User: The target is human RNA-binding protein 12 (RBM12), or a portion of it: FCVYLKGLPFEAENKHVIDFFKKLDIVEDSIYIAYGPNGKATGEGFVEFRNEADYKAALCRHKQYMGNRFIQVHPITK

The starting binder is an antibody Fv: VH: QVQLVQSGAEVKKPGASVKVSCKASGYTFTDYYMNWVRQAPRQGLEWMGMIDPSGGDTRLNQKFKDRVTMTRDTSTSTVYMELSSLRSEDTAVYYCARSYWDTGEYYFDYWGQGTLVTVSS VL: DIVMTQTPLSLSVTPGQPASISCRSSQSLLYSDGETYFYWYLHKPGQPPQLLIYEVSNRFSGVPDRFSGSGSGTDFTLKISRVEAEDVGVYYCMQSIELPYTFGGGTKVEIK

Co-folded model of the target and the binder:
């Protein structure tokens, strides 16, 4: 039960992803924030959920805000 | 039909607070953000912030964050905006506006009628 | 904050003539989803603002086809092919790509 994140702020850290998905049972070790070759965040990330109910709830947070940017939450399609 | 009905005009002195209400009807209140936008005389539109009525979470324009409180009452489908430490520059018409929450769209489709707040000594 | 700069500040138009309003943003309004978070509003006298155009070029429900929007990135235009008396008011551009949402300074359209 993985989701793909787009639009993460440059300063995003694992704690911001945890807070964005607060009250959902995430696999904290699965949190991944992508960085480009210059060390700056690309705005992309991944996170896994422990059950289907929380995965579906996570998809409903699509276009909600982390800081001053909204976050896209997509199902993973490989 | 969607309606946003705001409380009536207010006259306040500098240093006071004002609380403006916005009662929503004709849609599921908790499914949409409610925004506050103001316009001072001979000035443009200024976004003050928004509230997610489902949980009460707010996103405030930093310009106002120390003076603005936004709350809601889901039992009456009503949003409140309170602006404290009023100054003459806060004289404006205050609008509530519903944000359309769909994939990639954050625009104001329905607006309240406006509430004139006059701050004068 | 994203600055939205509108030109001109005002237009005085003979009925039936075209009008064109420009808006420039201080940074790109194109998001990673391929959408552009740019909008036009009209504030008629005595009424609340109303949405005219969403996502650059889409007319909102009930908006006449004499209104058209165009542009990309940082440079956007609203055109009214034939101005009518009911089009009088102040036109505002807005961005919603990031908080705070910001509006242009407005363009007042009047009839000669």
């Amino acid at each position: 039960f993985c989701v793909y994140l787009k639009g993460l702020p440059f300063e995003a850290e694992n704690k911001h992803v945890i807070d964005f998905f607060k009250k959902l049972d995430i696999v904290e070790d699965s949190i991944y924030i992508a960085y480009g070759p210059n060390g700056k965040a690309t705005g992309e990330g991944f996170v896994e959920f422990r059950n289907e109910a929380d995965y579906k709830a996570a998809l409903c947070r699509h276009k909600q805000y982390m800081g001053n940017r909204f976050i896209q939450v997509h199902p993973i399609t490989k | 039909q969607v309606q946003l009905v705001q409380s009536g005009a207010e006259v306040k002195k500098p240093g006071a607070s004002v609380k403006v209400s916005c009662k929503a009807s004709g849609y599921t209140f908790t499914d949409y953000y409610m925004n506050w936008v103001r316009q001072a005389p001979r000035q443009g539109l200024e976004w003050m912030g928004m509230i997610d009525p489902s949980g009460g979470d707010t996103r405030l324009n930093q310009k106002f964050k120390d003076r603005v409180t936004m709350t809601r009452d889901t039992s009456t489908s009503t949003v409140y905006m309170e602006l404290s430490s009023l100054r003459s520059e806060d004289t404006a018409v205050y609008y509530c506006a519903r944000s359309y929450w769909d994939t990639g769209e954050y625009y104001f489709d329905y607006w309240g009628q406006g509430t004139l707040v006059t701050v004068s000594s | 904050d994203i600055v939205m700069t509108q030109t001109p500040l005002s237009l005085s138009v003979t009925p039936g003539q075209p009008a064109s309003i420009s808006c420039r943003s201080s940074q790109s309004l194109l998001y990673s989803d391929g959408e552009t978070y740019f909008y036009w509003y009209l504030h008629k006298p005595g009424q609340p603002p109303q949405l005219l155009i969403y996502e650059v070029s889409n007319r909102f429900s009930g908006v006449p086809d004499r209104f058209s929007g165009s542009g990309s990135g940082t440079d956007f235009t609203l055109k009214i092919s034939r101005v009518e008396a009911e089009d009088v008011g102040v036109y505002y551009c807005m961005q919603s790509i990031e908080l705070p949402y910001t509006f242009g300074g407005g363009t007042k359209v009047e009839i000669k």

Where is the site?

Reply: It covers target Lys6, Gly7 and His62 through Gln72, a patch of strands and loops. All structures and outcomes here are computed predictions, with no binding measurements behind them. Numbering is sequential along each chain, and antibody residues are marked heavy or light.

User: Does the light I97A+E98T mutant bind less well than the start?

Reply: Yes, it is predicted to. These CDR-L3 mutations remove hydrophobic bulk and a negative charge. Neither antibody is placed reliably on the target, so contacts cannot explain the difference.

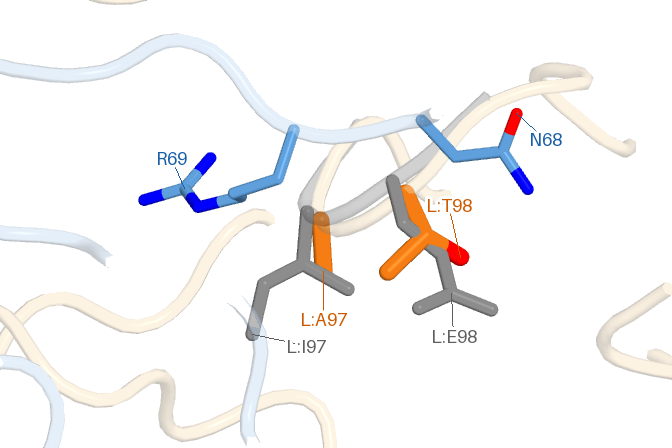
Light I97A+E98T near target Asn68 and Arg69, with the old binder overlaid on the new pose, old side chains gray, new ones orange and target residues blue. Dashes in these pictures mark polar contacts in a single prediction; a bond that most other predictions lack is treated as absent in the text.

User: Is heavy Y33W+D52N a gain, a loss or neutral?

Reply: A predicted loss, so the start stays. CDR-H1 gets a larger ring and CDR-H2 loses a charge, but there is still no dependable binding mode to interpret.

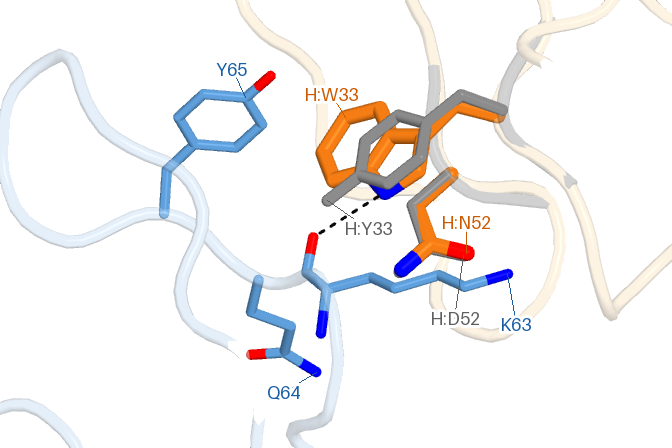
Heavy Y33W+D52N, overlaid near target Lys63, Gln64 and Tyr65.

User: Is heavy D52N+D102S worth pursuing?

Reply: Yes, it is predicted to bind better and becomes the best design so far. The antibody now adopts a defined position, though neither heavy Asn52 in CDR-H2 nor heavy Ser102 in CDR-H3 contacts the target consistently. Replacing carboxylates with neutral groups may help indirectly, but neither mutation can be credited alone.

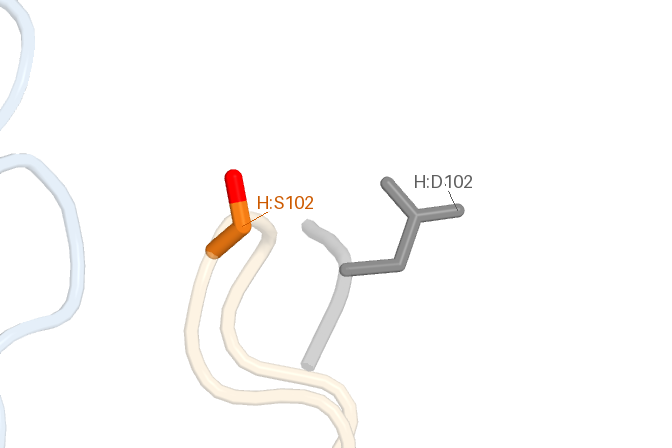
Heavy D102S, overlaid, with no target residue near enough to draw.

User: Does heavy S102D+E105Y bind less well than the best design so far?

Reply: Yes, far less well in the model. Neither heavy Ser102 nor Glu105 has a lasting contact to lose, yet the mutant's placement becomes uncertain. The returning aspartate or the bulky tyrosine may disturb CDR-H3.

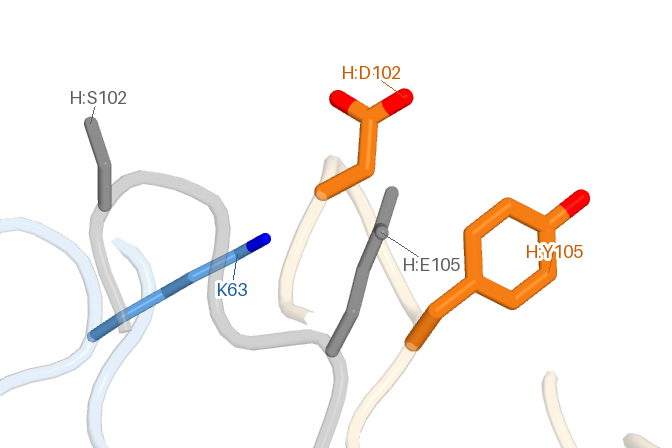
Heavy S102D+E105Y, overlaid near target Lys63.

User: How would you label heavy W101Y+Y106D: gain, loss or neutral?

Reply: A large predicted loss. Beforehand, heavy Trp101 lies against target Gln64 and hydrogen-bonds to it through its own backbone. Heavy Tyr106 bonds to the backbone of target Lys63 and rests against target Tyr65 and Phe70. The mutant has no reliable fit, plausibly because a smaller ring and a short acid cannot replace that aromatic surface in CDR-H3.

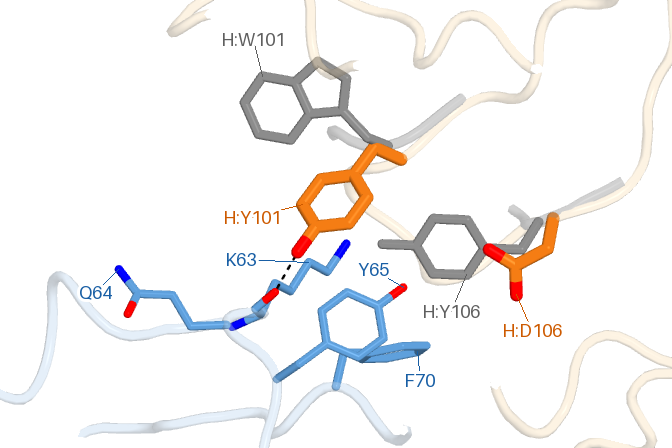
Heavy W101Y+Y106D, overlaid near target Lys63, Gln64, Tyr65 and Phe70.

User: Is heavy R59Y+S102D worth taking further?

Reply: No, its predicted binding is worse. Heavy Tyr59 in CDR-H2 keeps the arginine's packing against target Tyr65 but loses its hydrogen bonds to the backbone of target Tyr65 and Gly67. Arginine's reach and multiple donors probably suit that backbone better. Heavy Asp102 only grazes target His62.

The interface also shifts. Heavy Trp101 lets go of target Gln64, and light Ser32 trades its bond with target Gln72 for one with the Gly7 backbone. Light Tyr31 and Asp33 gain bonds to the target's Lys6 backbone and Gln72, respectively.

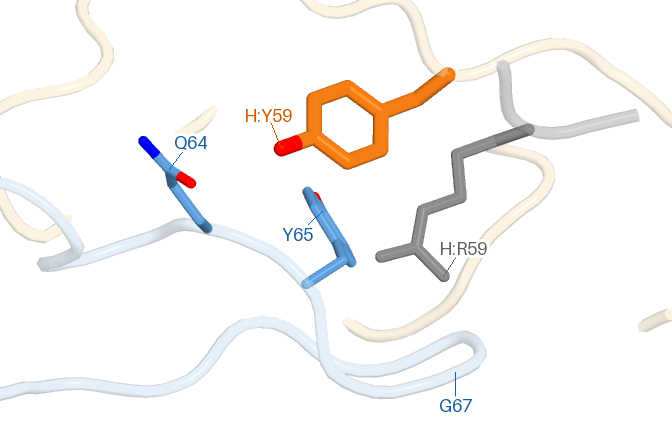
Heavy R59Y beside target Gln64, Tyr65 and Gly67.

User: Does heavy S102D + light S96G weaken binding?

Reply: Yes, the predicted drop is large. Light Ser96 in CDR-L3 only brushes target Tyr65 and Phe70, yet the mutant cannot be positioned with confidence. Glycine may loosen that loop, or heavy Asp102 may be responsible.

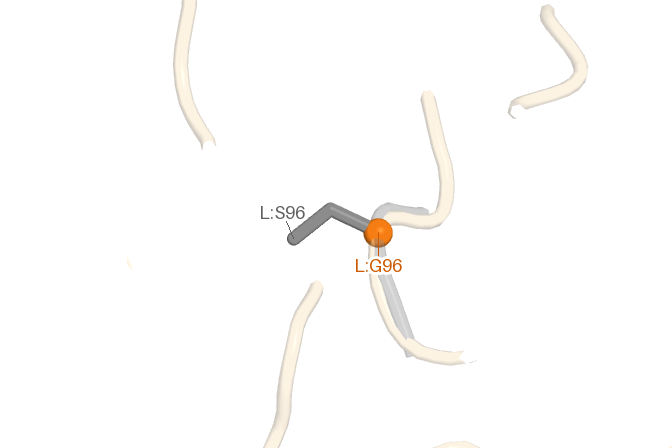
Light S96G, with no target residue near enough to draw.

User: Gain, loss or neutral for heavy N52Q + light S32T+F60A?

Reply: A predicted gain, and all three mutations carry forward. The longer heavy Gln52 just reaches target Gln64. Light Thr32 in CDR-L1 keeps serine's hydrogen bond to target Gln72 and adds one from its backbone to target Lys6. Light position 60 in CDR-L2 has no stable contact either way, and light Tyr31 loses its packing against target Gly7. The added bond may help, but its effect is not isolated.

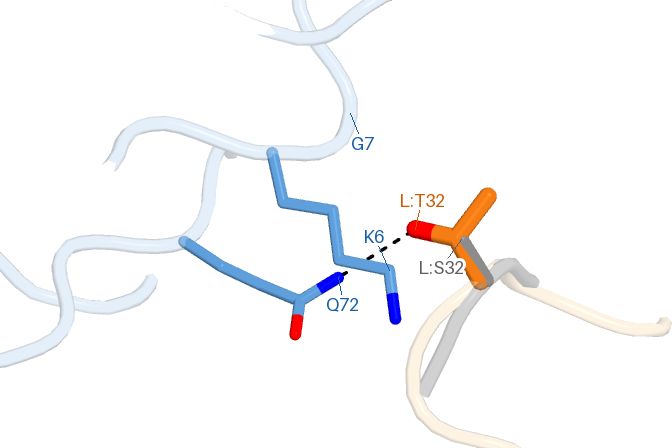
Light S32T beside target Lys6, Gly7 and Gln72.

User: Is heavy M50L+R59S+T103I+Y106D worth pursuing?

Reply: No, it is expected to bind far worse. Heavy Met50, Arg59 and Tyr106 all press against target Tyr65 beforehand, while heavy Thr103 skims target Lys63. No clear binding mode remains, possibly because the mutations strip both the packing around that target tyrosine and the hydrogen bonds to nearby backbone.

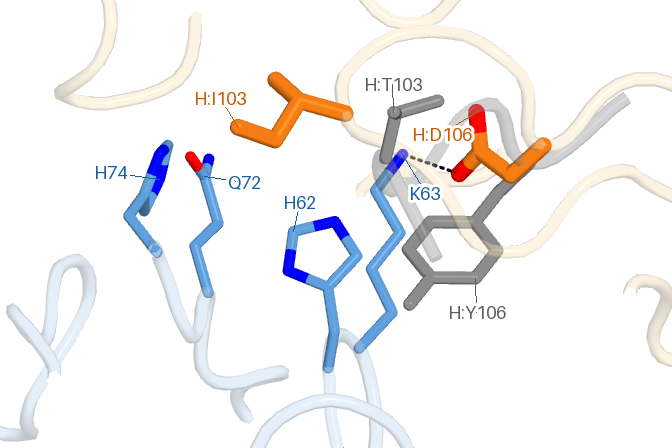
Heavy T103I+Y106D, overlaid near target His62, Lys63, Gln72 and His74.

User: Does heavy T103D + light Y31H+S96F+E98H bind less well?

Reply: Yes, much less well by prediction. Light Tyr31 originally bonds to the backbone of target Phe70 and lies against target Phe70 and Gln72, while light Glu98 forms a salt bridge with target Arg69. The mutant's placement is unreliable. Histidines probably replace neither role, and the new acid and phenylalanine may fit poorly where heavy Thr103 and light Ser96 make only glancing contact.

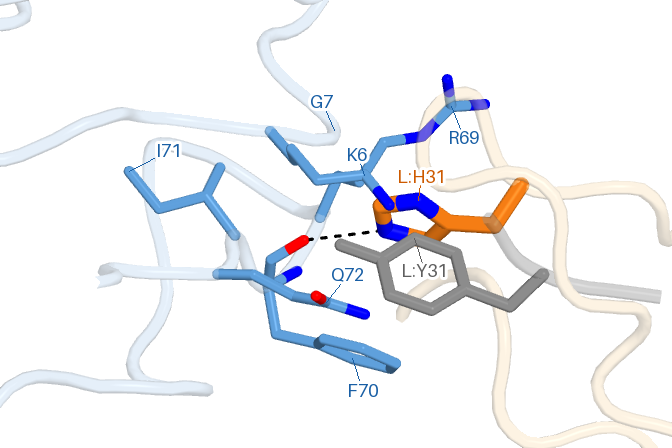
Light Y31H beside target Lys6, Gly7 and Arg69 through Gln72.

User: Which label fits heavy Q52N+S102P + light T32S+A60F?

Reply: A slight predicted gain, making it the best design so far. Heavy Pro102 brushes target His62, as serine does, and also Gln64. Heavy Asn52 gives up its faint contact, light Ser32 keeps both of threonine's bonds, and light Phe60 stays uninvolved. Light Tyr31 again rests against target Gly7.

Three of these mutations are reversions, so only the proline separates this mutant from heavy D52N+D102S. Its advantage over that design may come from stiffening CDR-H3.

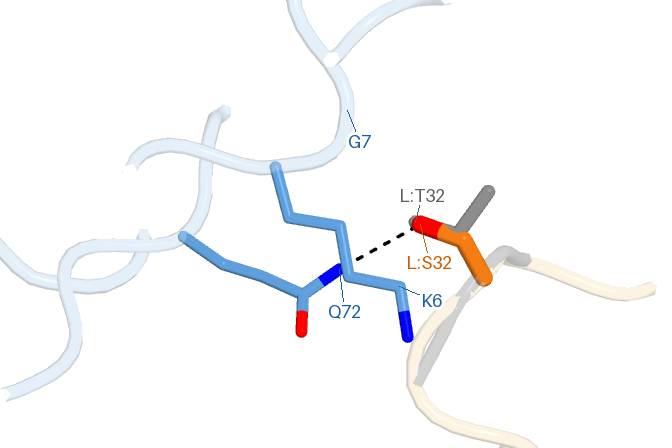
Light T32S beside target Lys6, Gly7 and Gln72.

User: Is heavy S99H+P102D worth keeping?

Reply: No, modelled binding is far worse. Heavy Ser99 has no consistent contact and heavy Pro102 only faint ones, so contacts do not explain why the fit becomes uncertain. Added bulk, added charge or lost rigidity could reshape CDR-H3.

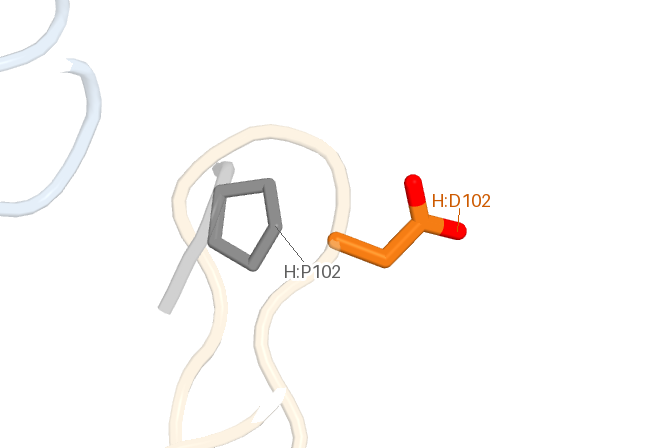
Heavy P102D, overlaid, with no target residue near enough to draw.

User: Does heavy Y106W + light Y37V+L99K bind less well?

Reply: Yes, far less well in the prediction. Beforehand, light Tyr37 hydrogen-bonds to target Lys63 and packs against it and Phe70. Light Leu99 nestles against target Tyr65 and Asn68, bonding backbone to backbone with the latter. The mutant has no dependable placement. Valine lacks the ring and hydroxyl, lysine brings charge to a packing position, and tryptophan may overfill the space of heavy Tyr106. Any of these could contribute.

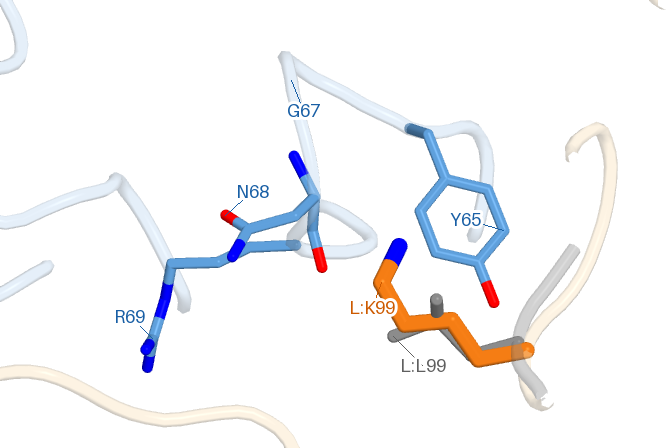
Light L99K, overlaid near target Tyr65, Gly67, Asn68 and Arg69.

User: Is heavy P102D + light D33E a gain, a loss or neutral?

Reply: A large predicted loss. Light Asp33 forms a salt bridge with target Lys63, and although glutamate keeps the charge, the mutant finds no convincing fit. The extra length may spoil the pairing, but replacing heavy Pro102 could equally be the cause.

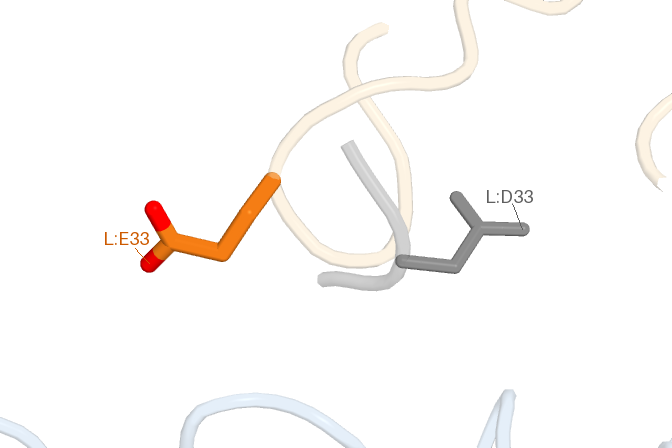
Light D33E, overlaid, with no target residue near enough to draw.

User: Which design is best overall?

Reply: The one carrying heavy D52N+D102P relative to the start. Its predicted binding is far better than the start's, with moderate confidence in the interface.

Its sequence is: VH: QVQLVQSGAEVKKPGASVKVSCKASGYTFTDYYMNWVRQAPRQGLEWMGMINPSGGDTRLNQKFKDRVTMTRDTSTSTVYMELSSLRSEDTAVYYCARSYWPTGEYYFDYWGQGTLVTVSS VL: DIVMTQTPLSLSVTPGQPASISCRSSQSLLYSDGETYFYWYLHKPGQPPQLLIYEVSNRFSGVPDRFSGSGSGTDFTLKISRVEAEDVGVYYCMQSIELPYTFGGGTKVEIK

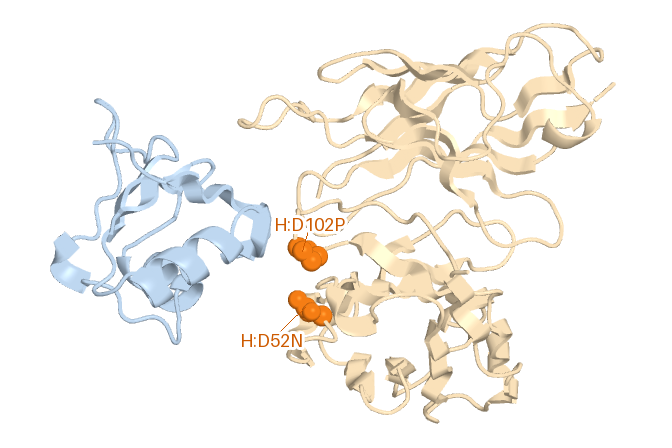
The final complex, with the target pale blue, the binder pale orange and the heavy D52N+D102P side chains as orange spheres.

User: What does this target want from a binder?

Reply: The predictions favor aromatic and hydrophobic packing around target Tyr65 and Phe70, supplied by heavy Met50 and Tyr106 and light Tyr31, Tyr37 and Leu99, with heavy Trp101 against target Gln64. They favor acids at light 33 and 98, facing target Lys63 and Arg69. Hydrogen bonds complete the interface, from heavy Arg59, the heavy Gly104 backbone, light Tyr101 and a small hydroxyl side chain at light 32.

At heavy 102, they favor proline, with serine also workable. Aspartate there looks best avoided, since every mutant restoring it fares worse, though always alongside another mutation. With the same caveat, the predictions disfavor replacing heavy Arg59 or Tyr106, or putting charge into the packing positions.